User: A single lysine sits among aspartates, histidines and threonines at this site on the strands of a YceI-like lipid/polyisoprenoid-binding protein from Pseudomonadota.

Target: MSHVQRPGLSRRLLPLLLIPLGLQAGMARAETQHLTLDGHNARSSLHAKSLLGDVDGSFGQVSGSLDYDLSAQTCKVDMSMQVESLQVGRPIMRKLMMSSALLDAGKYPTMHFTGHCVPLVRNGKVITQLVGDLTMRDQTHPVTFITEMIFHHNTLVKLRSSTTFDQRRWGVSTMLHTVHPMVSSTAEITLDADAPATSATRTAKT

Starting nanobody, numbered sequentially: DVQLQASGGGSVQAGGSLRLSCVASQNVSSIFAMGWYRQVPGSQRERVALISRHFTHYAGSVEGRFTISRDNAKNSIYLQMNNLKPEDSAVYYCRALYDEVYWGQGTQVTVSS

Backbone model:
């Protein structure tokens, strides 16, 4: 009874419903699209100045969600970074950044951002702000990124967001002025070709 | 638009418990993130807890004592507050992020020593 009673693939194949495929061509997608974020499609990096040399770092473990609606031109981002996944070129600098004076990774293993896009039109240009809250260490404060939305043939293919913030607001030490308080942060989310909405329901194995 | 109804505040002795509820007018599974904030007069609102699709976060001052949860069938989120302290006294607000931010009305929590 199992195979016949399922909305079976065999029954769908028998009719060869080519006509319905043509009827779908005019339907616009007006619903929220969902992308799961990971280290493959999302990158989060930071740049900080110090008397010991500039620090360029990137997080190796990133996870979260992006929801967007092309017709409404809205986005929502929920993203977490594992602090101990931060890659910095010098091992001693990485160890210092993990310390209780800086990120205190043993006590606060994650950084987290939740926010949404707010479009702003000025002088004929669209400037997208990603407005949200950053949690780092034990503190949560508002942060706004300037976001580039990159389209290819009316498909959103990349979000690139950047900002500068004062890390002292999160309790990060400047180590007697050795570390500059302002940090530059960049996040990139790649929404690759095979548009995620097309295969979500029917992932053909073969 | 999202409408949020917060309830469950009240007075309790230190060490006691309360459960706050927030009912949303829309399906909470479709809301991107929801949370609880609190405010003491003369201070900024602070985020106490957040629940999103993948993450749950707490303020350090309440971690281990407070638990946020979601009930999609009742379109609700809850804040279970255990081992309450006088410094937890505040007006508590629920907040939802959908297309934009929506706030519920406050519910007062008073913890007496």
């Amino acid at each position: 009874m199992s195979h016949v009673q399922r909305p079976g693939l065999s029954r769908r194949l028998l009719p060869l419903l080519l006509i319905p495929l043509g009827l779908q061509a005019g339907m616009a997608r007006a619903e929220t699209q969902h992308l799961t974020l990971d280290g493959h499609n999302a990158r989060s990096s930071l740049h900080a100045k110090s008397l010991l040399g500039d620090v360029d770092g990137s997080f190796g473990q990133v996870s979260g969600s992006l929801d967007y609606d092309l017709s409404a031109q809205t986005c929502k981002v929920d993203m977490s970074m594992q602090v101990e996944s931060l890659q910095v070129g010098r091992p001693i600098m990485r160890k210092l950044m993990m310390s209780s004076a800086l990120l205190d990774a043993g006590k606060y293993p994650t950084m987290h951002f939740t926010g949404h896009c707010v479009p702003l039109v000025r002088n004929g240009k669209v400037i997208t702000q990603l407005v949200g809250d950053l949690t780092m260490r034990d503190q949560t404060h508002p942060v706004t990124f300037i976001t580039e939305m990159i389209f290819h043939h009316n498909t959103l293919v990349k979000l690139r967001s950047s900002t500068t913030f004062d890390q002292r607001r999160w309790g990060v030490s400047t180590m007697l002025h050795t570390v500059h308080p302002m940090v530059s942060s960049t996040a990139e989310i790649t929404l690759d070709a095979d548009a995620p909405a097309t295969s979500a329901t029917r992932t053909a194995k073969t | 638009d999202v409408q949020l109804q917060a309830s469950g505040g009240g007075s309790v002795q230190a060490g006691g418990s309360l459960r706050l509820s927030c009912v949303a007018s829309q399906n909470v599974s479709s809301i991107f993130a929801m949370g609880w904030y609190r405010q003491v007069p003369g201070s900024q609102r602070e985020r106490v807890a957040l629940i999103s699709r993948h993450f749950t976060h707490y303020a350090g001052s309440v971690e281990g004592r407070f638990t946020i949860s979601r009930d999609n069938a009742k379109n609700s989120i809850y804040l279970q507050m255990n081992n309450l302290k006088p410094e937890d006294s505040a007006v508590y607000y629920c907040r939802a992020l959908y297309d934009e931010v929506y706030w519920g009305q406050g519910t007062q929590v008073t913890v007496s020593s």

How do they meet?

Model: Every structure and binding outcome here is computed, not measured. The binder's F32 lies against target S65, D67 and K76 through D78, with CDR2 alongside, while framework Y37 and R47 hydrogen-bond to target D133 and T135. Each mutant is compared with the reference, the best design so far.

User: Is predicted binding stronger or weaker with Y98D?

Model: About equal, so the reference stands. In CDR3, a tyrosine that grazes target K76 becomes an aspartate that salt-bridges it. Lost CDR2 hydrogen bonds to target S65 may offset that gain.

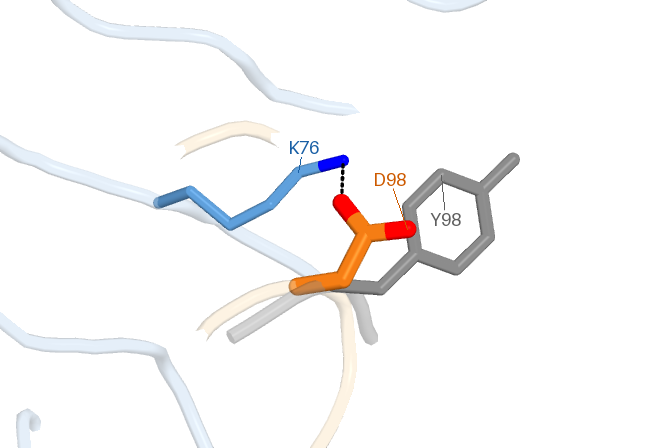
Y98D near target K76, with the old side chain gray, the new one orange and target residues blue. Dashes in these pictures mark polar contacts in a single prediction; some don't hold up in repeat predictions, and the text doesn't count them.

User: Does H54S+Y98D tighten or loosen binding?

Model: It tightens in the model, and this becomes the reference. D98 again pairs with target K76, while CDR2's S54 keeps the histidine's hydrogen bond to target S65. Since Y98D alone is neutral, the smaller serine seems to make the difference.

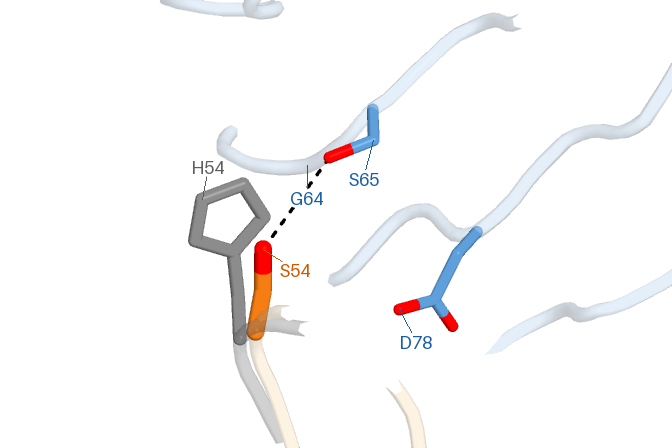
H54S beside target G64, S65 and D78.

User: Suppose F32R+S54L were introduced. What would happen?

Model: Binding would probably weaken greatly; no reliable complex emerges. Arginine puts a positive charge where CDR1's ring lies against target K76, and leucine cannot hydrogen-bond to target S65. Either could be responsible.

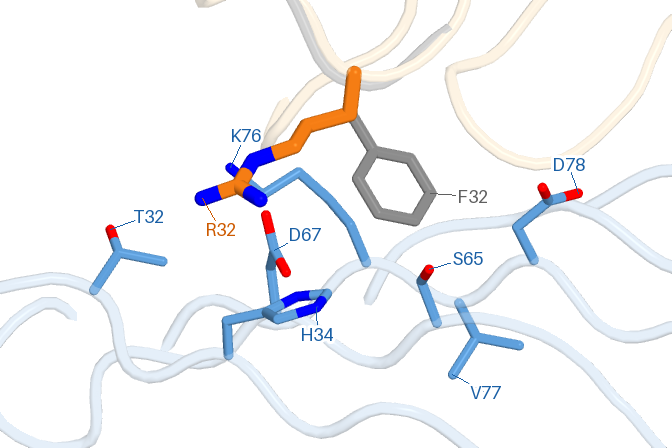
F32R overlaid on the earlier pose, near target D67, K76 and D78.

User: Is D98G+D99Q harmful or helpful?

Model: Predicted to be very harmful, leaving the docking uncertain. Both CDR3 aspartates form salt bridges with target K76, so removing them together plausibly leaves that lysine without a charged partner.

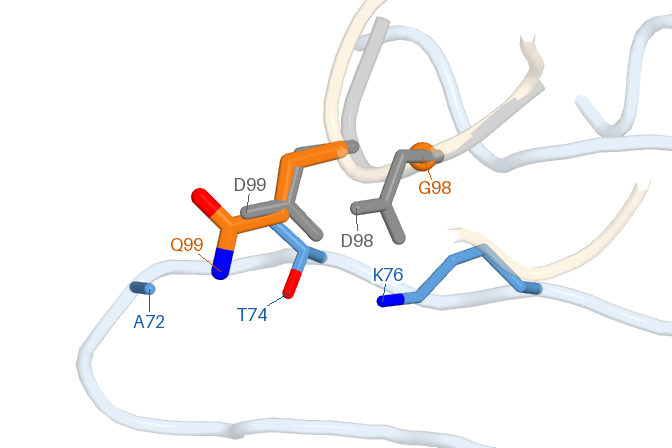
D98G+D99Q overlaid on the earlier pose, near target T74 and K76.

User: After L50S+F55G, does the nanobody bind more or less avidly?

Model: Far less, the prediction suggests, with no trustworthy placement. In CDR2, L50 brushes target H112 and T114, while F55 covers target S63, G64, D78, S80 and H112. Both replacements strip away hydrophobic surface.

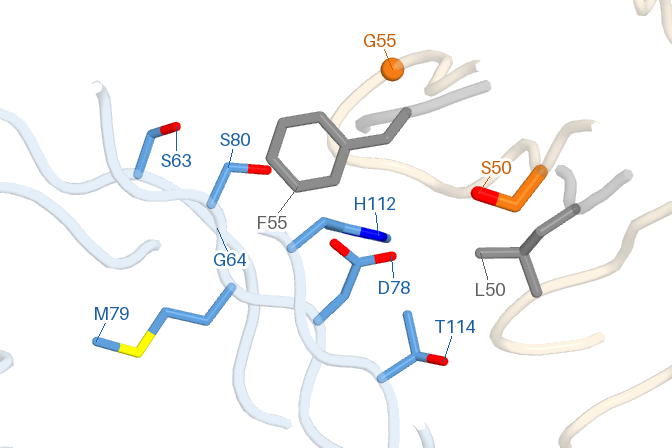
L50S+F55G near target S63, D78, S80, H112 and T114.

User: Stronger or weaker with F55G alone?

Model: Stronger, as computed, and it joins the reference. Glycine makes no lasting contact, but binder S54 now reaches target G64 and the backbone of S65, and binder R47 bonds to target H112. Losing the ring may let the loop settle. This also implicates L50S in the previous mutant.

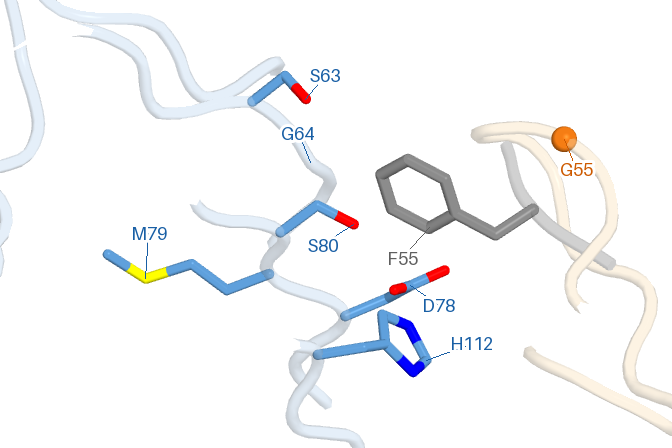
F55G near target S63, G64, D78, S80 and H112.

User: Is binding tightened or loosened by R53N+E100L?

Model: Greatly loosened, by the look of the prediction, which finds no convincing fit. Neutral asparagine cannot keep CDR2's salt bridge to target D67. That seems the likelier cause, since CDR3's E100 only skims target H116.

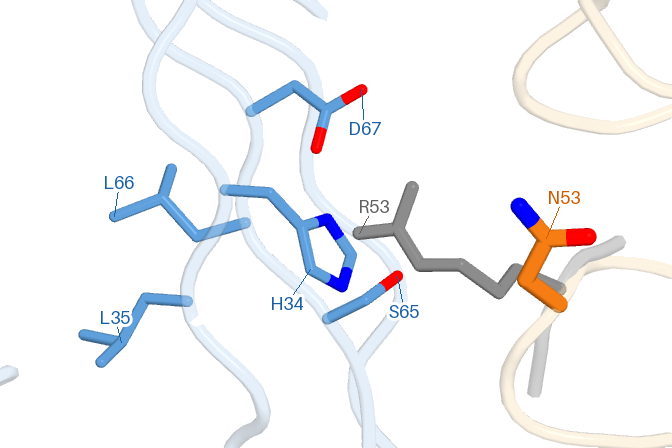
R53N near target H34, S65 and D67.

User: What would F32L+D99N do?

Model: It would probably weaken binding sharply, with the binder's position left unsettled. Leucine lacks the flat ring lying across the target's strands, and asparagine gives up a salt bridge to target K76. This mutant cannot separate the two.

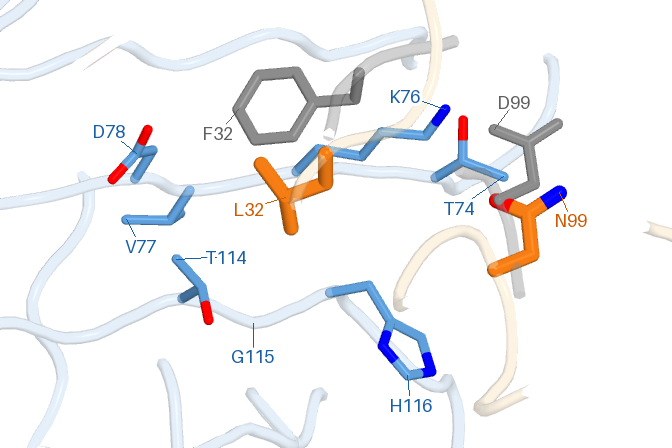
F32L+D99N near target T74, K76, V77 and D78.

User: Does F32Q+H57R harm or help the complex?

Model: It does great harm in the model, and no dependable pose remains. Flexible, polar glutamine replaces CDR1's ring, while a long arginine replaces the CDR2 histidine that stacks against and hydrogen-bonds to target H112. Either loss might matter.

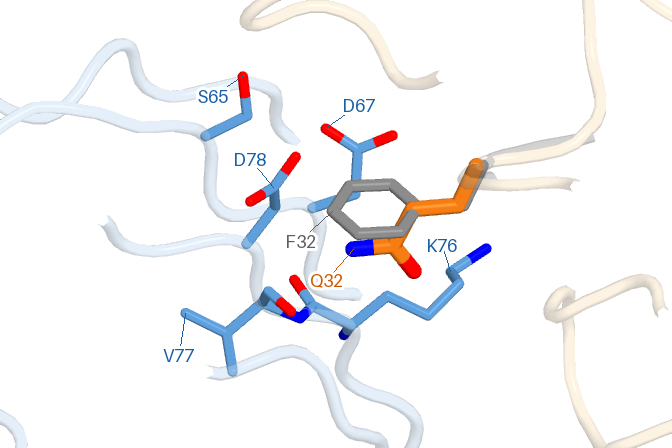
F32Q overlaid on the earlier pose, near target S65, D67, K76 and D78.

User: More or less avid after V101P?

Model: Much less, it is predicted. This CDR3 valine hardly meets target H116, yet with proline the binder loses contacts from Y37 to target D133, L97 to H116 and D99 to T74. Proline's constrained backbone may distort the loop's base.

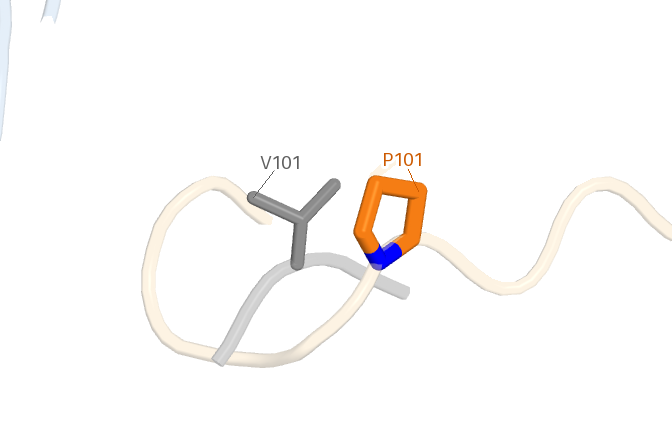
V101P, with the earlier binder overlaid on the new pose and no target residue close enough to draw.

User: Is F32L+L50Y stronger or weaker?

Model: Far weaker by prediction, without a credible binding arrangement. The ring at binder position 32 goes again, and tyrosine may crowd the spot where L50 rests on target T114. Their shares are unclear.

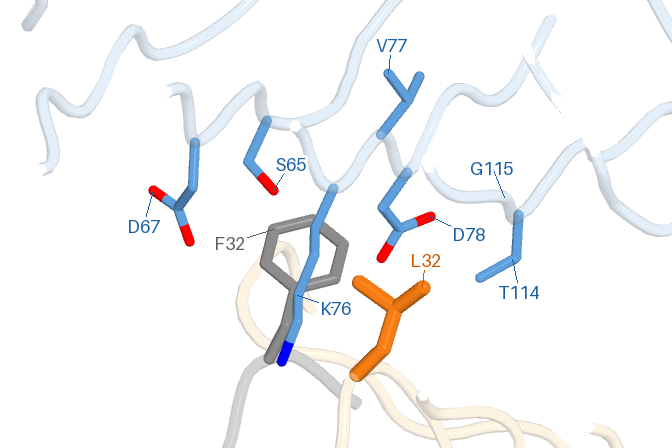
F32L near target D67, K76, D78 and T114.

User: Tightened or loosened with M34V+D99N?

Model: Tightened, the model suggests, and both enter the reference. Neither methionine nor valine at this CDR1 position holds a target contact. N99 stays against target T74 and trades its salt bridge with K76 for a hydrogen bond. Binder R53 gains a bond to target H34, and the backbones of R53 and S54 engage target D78. Neither replacement can be credited alone, though F32L now looks the likelier problem in F32L+D99N.

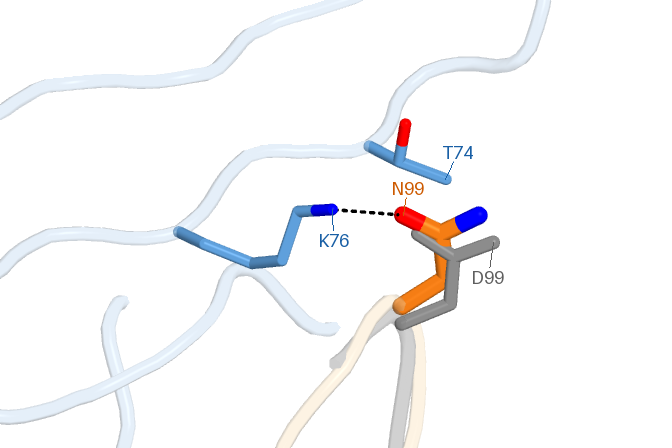
D99N beside target T74 and K76.

User: Suppose G55Y+E100G went in?

Model: Binding would be expected to fall steeply. Tyrosine leans on target H112, but binder S54 loses its bond there and L50 leaves target T114. Position 100 still only skims target H116. Bulk at 55 may disturb CDR2, consistent with F55G, though glycine could also unsettle CDR3.

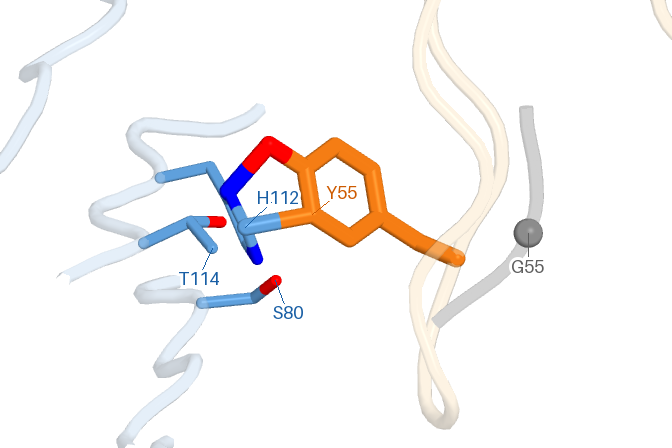
G55Y near target S80, H112 and T114.

User: Is R53G harmful or helpful?

Model: Very harmful, as modelled. The backbone bond to target D78 survives, but the salt bridge to D67 and hydrogen bond to H34 disappear. This single replacement points to the arginine's reach and charge.

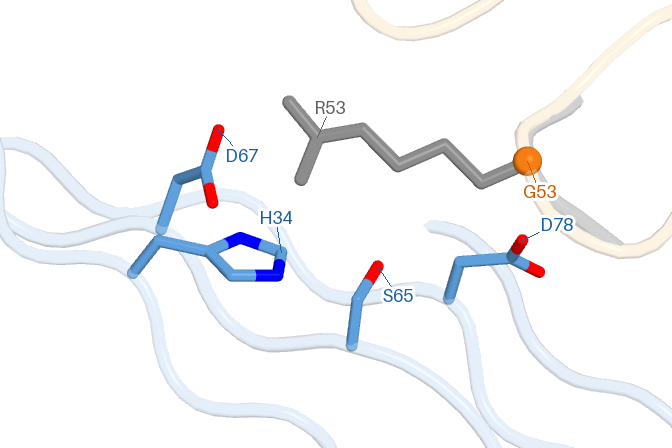
R53G near target H34, S65, D67 and D78.

User: Does F32W+S54A bind more or less avidly?

Model: Much less, going by the prediction. Tryptophan keeps the ring's contacts and adds a hydrogen bond to target D67, but alanine loses the serine's bonds to target D78 and H112. The missing hydroxyl or the larger ring could be responsible.

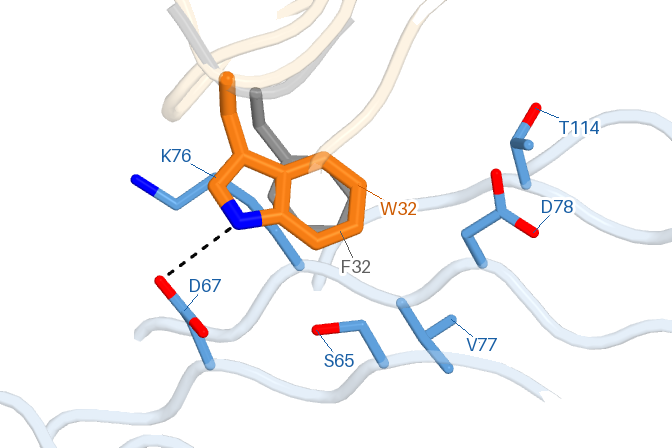
F32W near target S65, D67, K76 and D78.

User: Which design comes out best?

Model: The one carrying M34V+H54S+F55G+Y98D+N99 in place of the starting residues, its asparagine coming from D99N. It has a confidently modelled interface and is predicted to bind far better than the start.

Sequence: DVQLQASGGGSVQAGGSLRLSCVASQNVSSIFAVGWYRQVPGSQRERVALISRSGTHYAGSVEGRFTISRDNAKNSIYLQMNNLKPEDSAVYYCRALDNEVYWGQGTQVTVSS

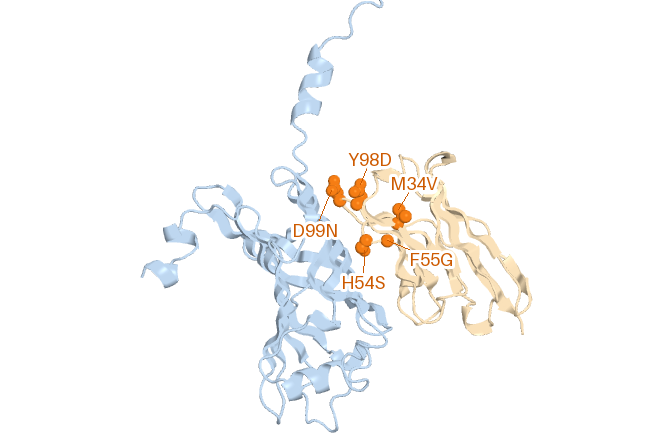
The final complex, with the target pale blue, the binder pale orange and changed side chains as orange spheres.

User: What does this target want from a binder?

Model: The predictions favor arginine at binder position 53 for target D67 and H34, a small hydroxyl at 54 for target D78 and H112, and glycine at 55. They favor phenylalanine at 32 across the strands, although it is never replaced alone, and leucine at 50 against target T114. Target K76 suits an acidic and polar pair, binder D98 and N99. Binder Y37, R47, S52, H57 and L97 complete the interface. Avoid shortening R53, putting proline at 101 and, more tentatively, adding bulk at 54 or 55 or removing both charges facing target K76.